# Fitting an antibody Fv to a bacterial PqqD family protein

The starting design was an antibody Fv that sat against the strands of a bacterial PqqD family protein, with the heavy chain (HC) supplying most of the interface and the light chain (LC) one edge. Every structure and change in binding here was computed, not measured.

The target: MAARQQIKPSLLITEKDDQLFALDTESGRVHEFNVTAKMILQLFLEPRDEDEAAAAFARAFDIPHAQALEDVRTMLAQFRANDLLLPDSEAACRAST

The starting design: VH: QVQLVQSGAEVKKPGSSVKVSCKASGGTILFNATSWVRQAPGQGLEWMGWIFLIFGATNYAQKFQGRVIITADESSNTAYMELNSLKSEDTAVYYCAKEDDDIFEFKERENLFLFDIWGQGTMVTVSS VL: DIVLTQTPLSLPVSLGDQASISCRSSQSLLSSKGKAVMHWYLQKPGQSPKLLIYKNSNRFSGVPDRFSGSGSGTDFTLKISRVEAEDLGVYFCSQVTKTLTFTFGAGTKLELK

Predicted starting complex, target first:
């Protein structure tokens, strides 16, 4: 699967005390991210497919690629449920440019 | 409970500036936006801007862009509003307001930008 | 920017009356998720404003159930089923925009006849 995904650009992101916080400027919601979620979120600040992200995540946490891919997929589902990703049509358009 | 206590009343001349403080107790100003809202005598409420300290972000109403400066200091737990080039039309009660953390107990800390905690107000009078 | 038009500007009542206050937005308040958001505040004489209703119809903590909010799109209503003396004051509708700026209506003064 080569579908690219990206964190929507309307998030204001900051780091405090090794935690990452995001303000969704479209909804006003604030999200807090632990170390794992922070790493995966940062990988998707630019367009990526899940295999690219899993490779980077696997290296960073010294885990098998298959486990990293499952972790990335789980986290992307959570990001999507919380409206943190560009819609698929917009992510595809941005990746083409 | 979070409480907001503002600095005292001020009398100013046209062309000068005013800086009103808003000190929070019982909670921090770090994780929620703090807004400034004014009310001219006998008039309605007018939102001026907010600061969201943890993000280092401010947002201003178009009417006040260029004249208002909103700041905050984490160590003193205090927000400030400075209004420059004062005119007689700026005579008003100035309020700070924010959302109380206790309203929304979610893991992702939902912030609705509601004004459920208000300061007592600071009367600023601009007269020649 | 969005303009909120409240009607009436003054609403004289007797205690025990039903009261209804309208707030009309100049634009639809729909987000990308299709949800309209309107808030209501009460300012009693000599006091700071207090949150009354948030997200159209949710009563804030401690707000009596005689208060109800409704509406969608551009038309929103606050109702009081039986006005009590403690309900007198100025009611403001409020909206947050997609860029997280705020607008207030001009206010509706609920006062005794």

Numbering runs sequentially along each chain, without an antibody scheme. Binder residues are marked HC or LC, and unmarked residues belong to the target.

In CDR-H2, HC Phe55 lay across Leu12, Thr14, Phe21, Ala22, Leu23 and Val30, with HC Phe52 and HC Ile54 beside it. CDR-H3 ran along the stretch from Gly28 to His31. Salt bridges joined HC Glu110 to Arg29 and the framework residue HC Glu74 to Lys16.

A script chose the swaps and applied them to the current lead, meaning the best design up to that point.

## 1. HC I54Q/F55L with LC K98L/L100R

With these swaps in place, the target was predicted to be engaged far worse than by the starting design. HC Ile54 had rested on Lys16 and Phe21, HC Phe55 on its largely hydrophobic patch, and LC Leu100 on Thr25 and Gly28, while LC Lys98 only grazed the target. The variant could not be placed reliably. Lost hydrophobic packing is a plausible cause, but no single swap can be blamed.

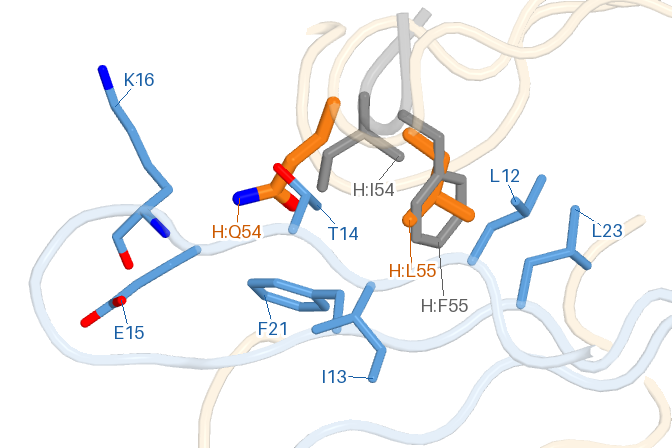
HC F55L and I54Q near Leu12, Thr14, Lys16 and Phe21, with old side chains in gray, new ones in orange and target residues in blue. Each close-up shows one of several predicted models, with close polar atoms joined by dashes; only those that persist from model to model count as bonds in the text.

## 2. HC L30Q/F52W/I54L/E108D

Against the current lead, HC L30Q/F52W/I54L/E108D likely lost on predicted binding. Every swap altered a contact: HC Leu30 with Lys16, HC Phe52 with Leu23 and Val30, HC Ile54 with Lys16 and Phe21, and HC Glu108 with His31. Even related side chains differ in shape and reach, but with no dependable new structure the cause stayed open.

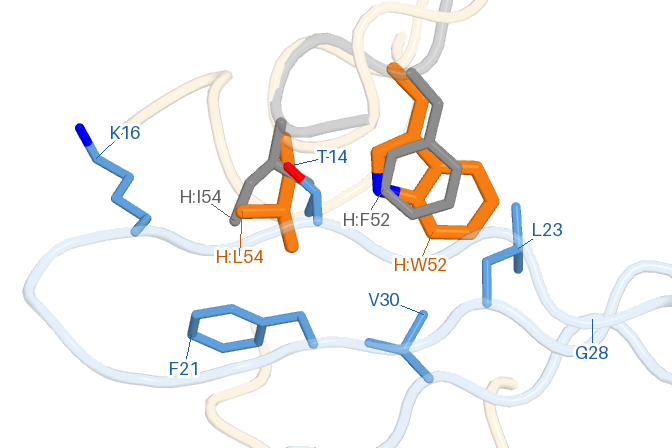
HC I54L and F52W beside Lys16, Phe21, Leu23 and Val30.

## 3. HC R109Y

Per the model, HC R109Y probably impaired recognition of the target. The arginine had only brushed Val30, and tyrosine replaced its flexible, charged side chain with a rigid ring. The resulting pose was uncertain, and so faint an original contact does not explain the loss.

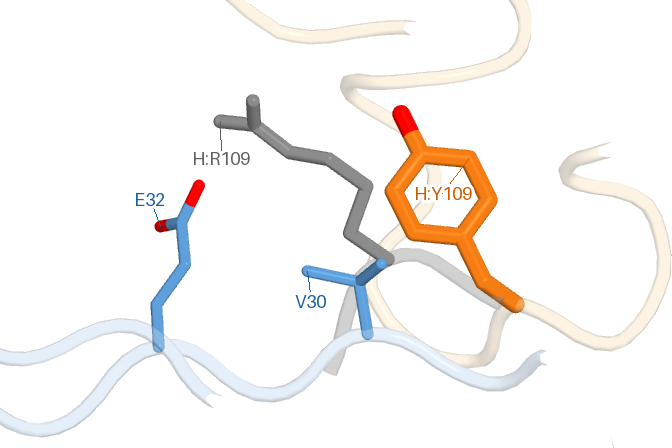
HC R109Y near Val30 and Glu32.

## 4. HC F31L/I54F/F55S/F113Q

The model's output for HC F31L/I54F/F55S/F113Q was severely impaired binding. The design removed the rings of HC Phe31 from Phe21, HC Phe55 from the hydrophobic patch and HC Phe113 from Gly28, and no clear binding mode emerged. Serine offers little nonpolar surface, and a new ring next door at HC position 54 apparently could not make up for the combined losses.

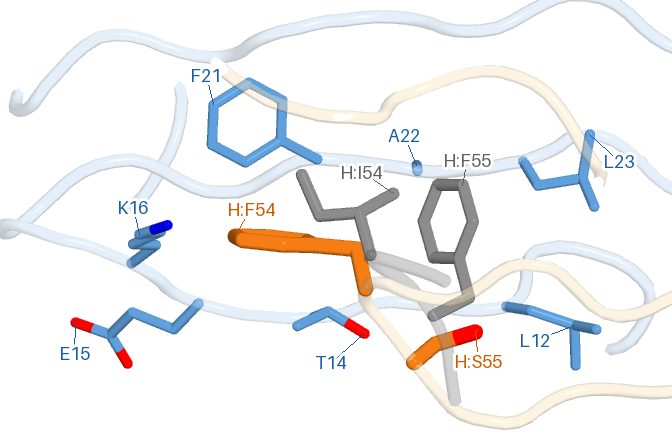
HC F55S and I54F with Leu12, Thr14, Lys16, Phe21 and Leu23.

## 5. HC F52V/R109I/N111Y/F113L

When HC F52V/R109I/N111Y/F113L was introduced, we saw looser predicted binding. HC Phe52 had covered Leu23 and Val30, and HC Phe113 had lain on Gly28, whereas HC Arg109 and HC Asn111 made only glancing contact. Shrinking both rings may have left gaps, though the variant's placement was too doubtful to check.

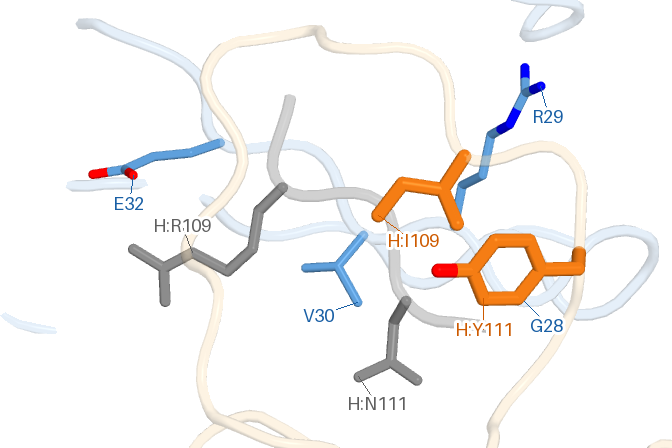
HC R109I and N111Y near Gly28, Arg29, Val30 and Glu32, with the variant laid onto the earlier design's pose.

## 6. HC R109Y/N111D/F113L with LC K33R

In terms of modelled binding, these swaps presumably made the binder far inferior to the current lead. The ring over Gly28 was removed, and a negative charge appeared where HC Asn111 had skimmed Ser27 through Val30. LC Lys33 had held no lasting contact. No trustworthy pose was available to separate the effects.

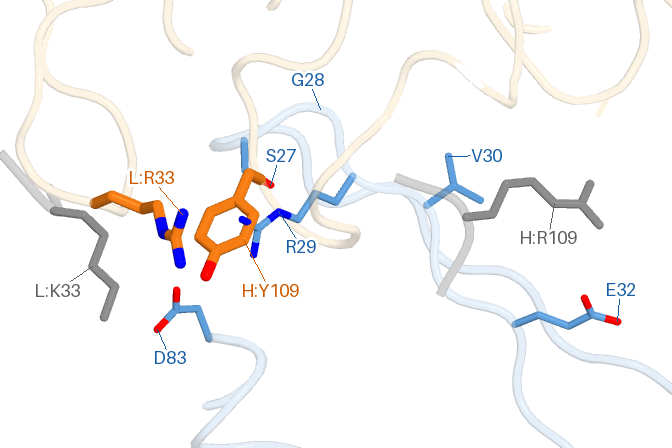
HC R109Y and LC K33R, overlaid on the earlier design's pose, with Ser27 through Val30, Glu32 and Asp83.

## 7. HC F31Y/F55W/E108G/E110Y

With HC F31Y/F55W/E108G/E110Y in place, the target was expected to be engaged far worse than by the current lead, still the starting design. The swaps removed the side chain that met His31 and the charge that paired with Arg29, and enlarged both the HC Phe31 and HC Phe55 side chains against Phe21. The complex was poorly defined, so crowding and the lost salt bridge are only candidate explanations.

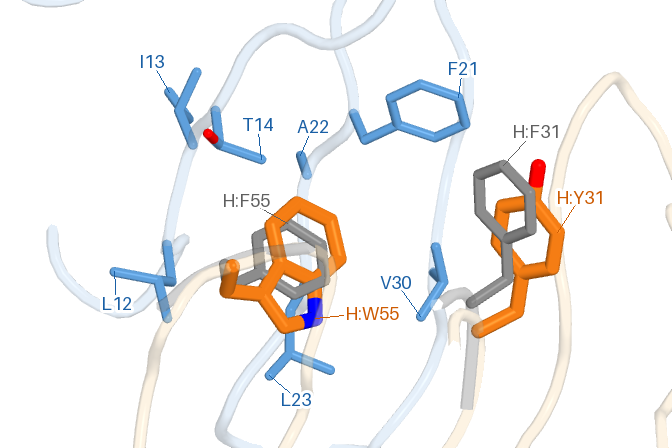
HC F55W and F31Y beside Leu12, Thr14, Phe21, Leu23 and Val30.

## 8. HC I54L/K107G/R109Y with LC S31N

Against the current lead, this combination likely won on predicted binding, and it was carried forward. HC Leu54 kept the contacts with Lys16 and Phe21 and also reached Thr14. HC Tyr109 settled against Arg29 and Val30, HC Gly107 came lightly into touch with Val30 and His31, and LC Asn31 stayed off the target. Elsewhere, HC Phe106 met Glu32 and HC Leu112 met Gly28.

HC R109Y had lost on its own, and HC I54L had been part of a losing design, so context evidently mattered. Perhaps the flexible glycine let CDR-H3 accommodate the tyrosine, but no design isolated that effect.

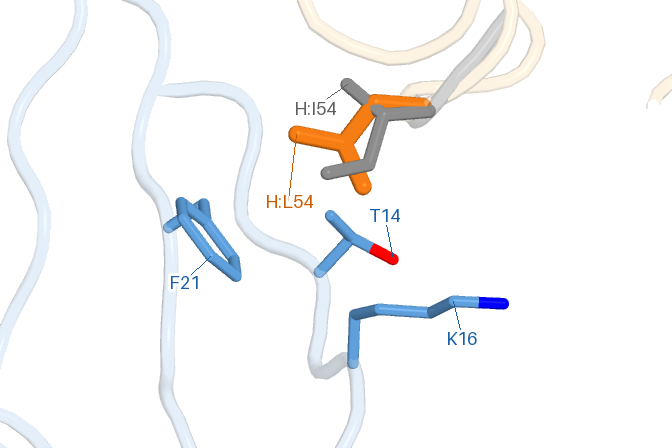
HC I54L with Thr14, Lys16 and Phe21.

## 9. HC F55Q/F104R/F113Y with LC K98T

Per the model, these swaps probably impaired recognition of the target badly. Polar glutamine replaced HC Phe55 on the hydrophobic patch, and charged arginine replaced HC Phe104, which had leaned on Phe21. The other swaps lay near Thr25, Glu26 and Gly28. No reliable pose resulted, but burying polar groups against nonpolar surface is costly and could account for the drop.

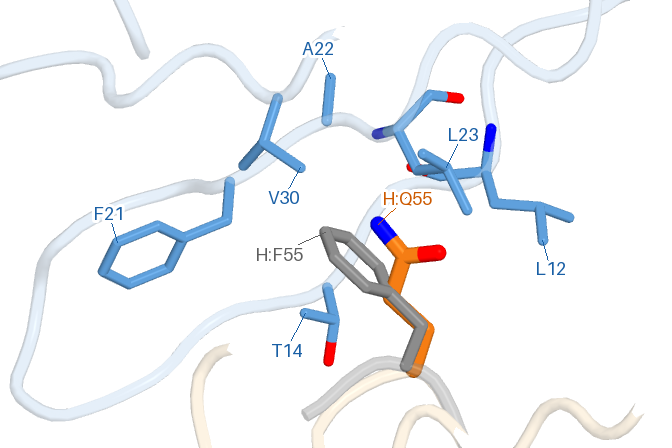
HC F55Q, laid onto the earlier design's pose, facing Leu12, Thr14, Phe21, Ala22, Leu23 and Val30.

## 10. LC K33R

For LC K33R, the model returned essentially unaltered binding, and the swap was not kept. The lysine had no stable partner, while the arginine brought its positive charge close to the like charge of Arg29. HC Tyr109 lost Arg29 and HC Leu112 lost Gly28, but HC Phe106 gained the target's Phe33. These shifts were either minor or offset one another.

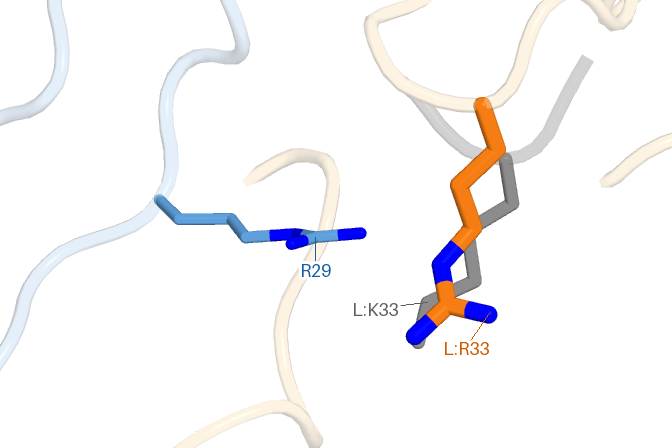
LC K33R near Arg29.

## 11. HC F106G

Introducing HC F106G gave tighter predicted binding, and this design became the current lead. The phenylalanine had rested on Glu32, whereas the glycine made no persistent contact, and HC Tyr109 also let go of Arg29. The contacts therefore do not explain the gain. One possibility is that a second consecutive glycine let the loop adopt a less strained shape.

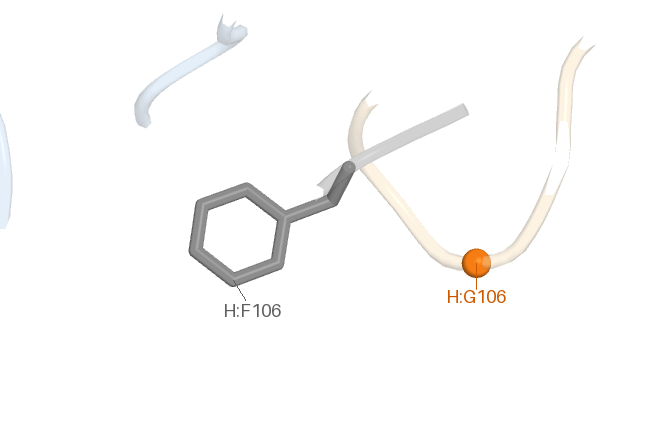
HC F106G, with the old binder laid onto the new pose and no target residue close enough to draw.

## 12. HC E108V

In computed binding, HC E108V presumably made the binder superior to the current lead, and it was adopted. The glutamate had lain against His31 and hydrogen-bonded to it. Valine gave up that bond but nestled against both Arg29 and His31. HC Phe104 also picked up Phe21 and His31, and HC Asn111 formed a hydrogen bond to the Gly28 backbone.

Valine is beta-branched and favors an extended backbone, which may suit a loop running beside a target strand.

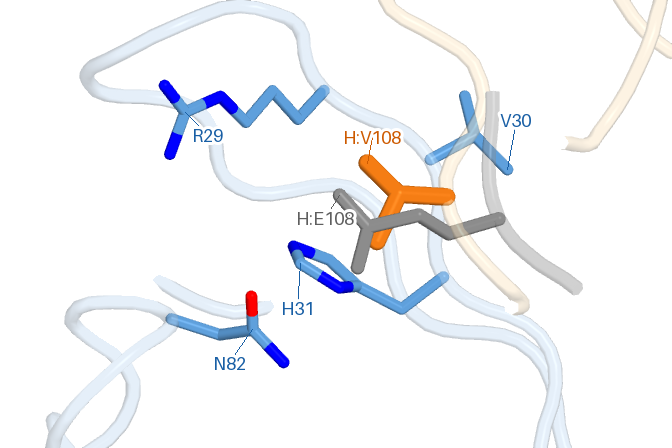
HC E108V with Arg29, Val30, His31 and Asn82.

## 13. LC K33R

With LC K33R placed on the updated design, the target was predicted to be engaged about as well as by the current lead. Again a lysine with no firm contact became an arginine near Arg29, this time without contact changes elsewhere. Any repulsion seemed to matter little, and the lysine stayed.

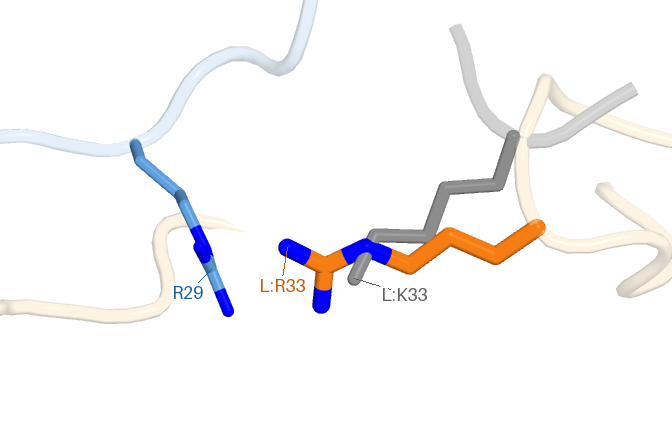
LC K33R and the target's Arg29.

## 14. HC D101S/F104N with LC K33R/T99K

Against the current lead, this set likely lost on modelled binding. HC Phe104 had spanned Phe21, Val30, His31 and Glu32, and asparagine held none of them. The bond from HC Asn111 to Gly28 also disappeared. HC position 101 and LC position 99 remained off the target, and LC Arg33 again approached Arg29. The missing ring is the likeliest cause, though it was not tested alone.

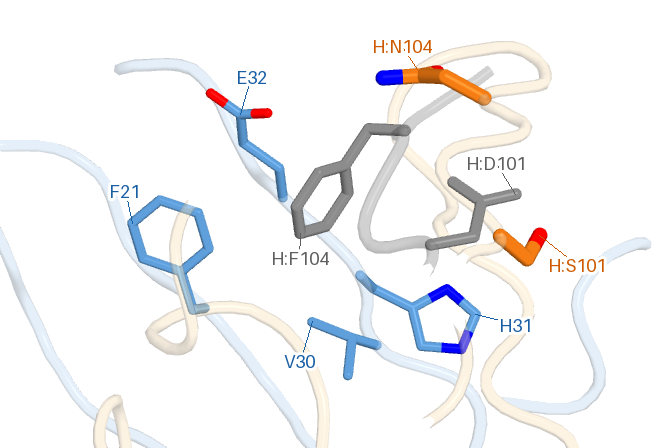
HC F104N and D101S near Phe21, Val30, His31 and Glu32.

## 15. HC F55L

Per the model, HC F55L probably impaired recognition of the target by a wide margin. The phenylalanine had still covered Leu12, Thr14, Phe21, Ala22, Leu23 and Val30, and with leucine the binder no longer found a well-defined seat.

This swap isolated a position that earlier designs had changed only in company. Leucine is also hydrophobic, so the patch seems to need the breadth and flat shape of the ring.

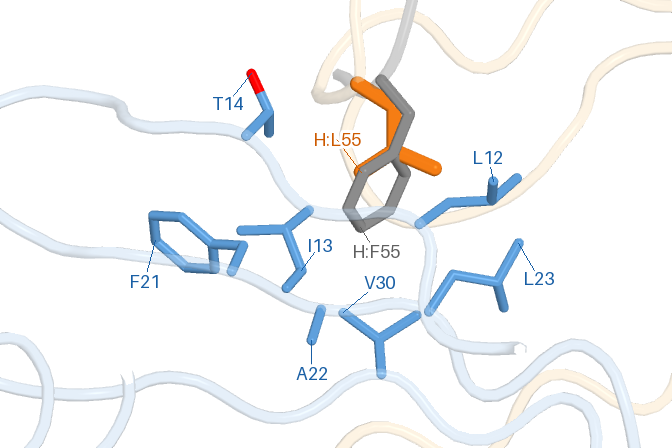
HC F55L among Leu12, Thr14, Phe21, Leu23 and Val30.

## 16. HC L54I/Y109F/F113Y with LC S32N

The model's output for these swaps was strongly impaired binding. Back as isoleucine, HC position 54 lost Thr14. HC Phe109 kept the backbone hydrogen bond to Val30 but not the tyrosine's packing there, and HC Phe104 slipped off His31. HC Tyr113 stayed on Gly28, while LC Asn32 gained a contact with Glu26. Small packing losses may have added up, though they only partly explain so large a fall.

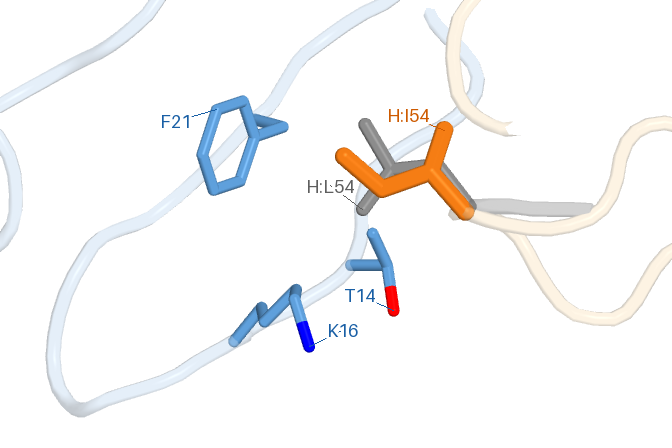
HC L54I beside Thr14, Lys16 and Phe21.

## 17. LC T97S

With LC T97S introduced, we saw roughly steady predicted binding, and the current lead stood. Neither threonine nor serine had a consistent hold on the target, so the methyl group appeared dispensable. HC Phe55 additionally touched Ile13, with no evident benefit.

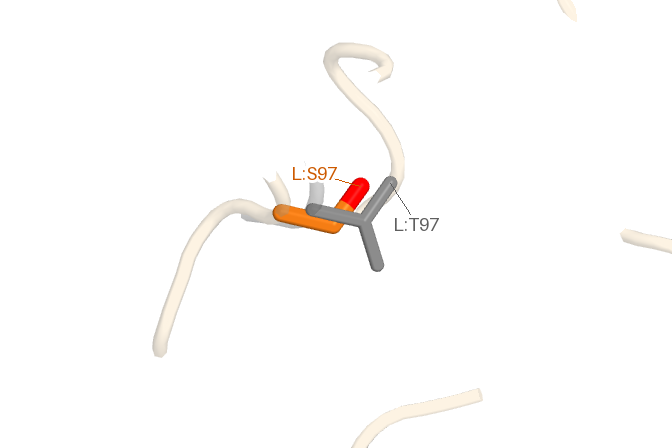
LC T97S, with no target residue near enough to be shown.

## 18. HC E110D

In terms of predicted binding, HC E110D presumably left the binder inferior to the current lead. Aspartate preserved the salt bridge to Arg29 but lost glutamate's packing against it. HC Phe104 also lost His31, and HC Asn111 its bond to Gly28. Being one methylene shorter, aspartate may have tugged the loop out of position to reach its partner.

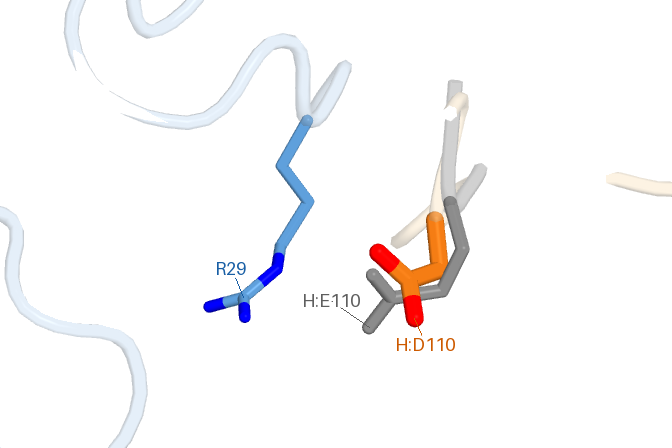
HC E110D next to Arg29.

## The resulting design

The best design overall was design 12, predicted to bind far better than the start. It carried HC I54L/F106G/K107G/E108V/R109Y and LC S31N.

Its sequence: VH: QVQLVQSGAEVKKPGSSVKVSCKASGGTILFNATSWVRQAPGQGLEWMGWIFLLFGATNYAQKFQGRVIITADESSNTAYMELNSLKSEDTAVYYCAKEDDDIFEGGVYENLFLFDIWGQGTMVTVSS VL: DIVLTQTPLSLPVSLGDQASISCRSSQSLLNSKGKAVMHWYLQKPGQSPKLLIYKNSNRFSGVPDRFSGSGSGTDFTLKISRVEAEDLGVYFCSQVTKTLTFTFGAGTKLELK

In its confidently modelled interface, CDR-H3 paired with a target strand through backbone hydrogen bonds, HC Gly107 with Glu32 and HC Tyr109 with Val30.

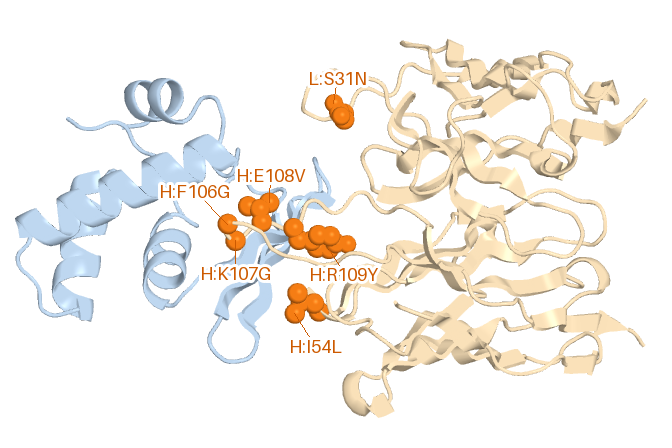
The whole final complex, with the target in pale blue, the binder in pale orange and side chains that differ from the start as orange spheres.

## What this target wants from a binder

The predictions favor well-fitted hydrophobic cover around Phe21, Leu23 and Val30. HC Phe55 is the clearest requirement, since every design that replaced it fared far worse. HC Phe31, HC Phe52, HC Leu54 and HC Phe104 complete that cover, and HC Phe113 lies on Gly28, although these were only varied in combinations.

Along Gly28 to Glu32, the predictions favor a CDR-H3 that can pair with the target's backbone. That means glycines at HC positions 106 and 107, valine at 108 and, in that setting, tyrosine at 109. HC Glu110 supplies both charge and reach for Arg29, and HC Asn111 a hydrogen bond to Gly28.

They disfavor small or polar replacements for the rings at HC positions 55 and 104, and a shorter acid opposite Arg29. Conservative swaps at LC positions 33 and 97 made little predicted difference, but within the HC interface even a closely related side chain could be costly.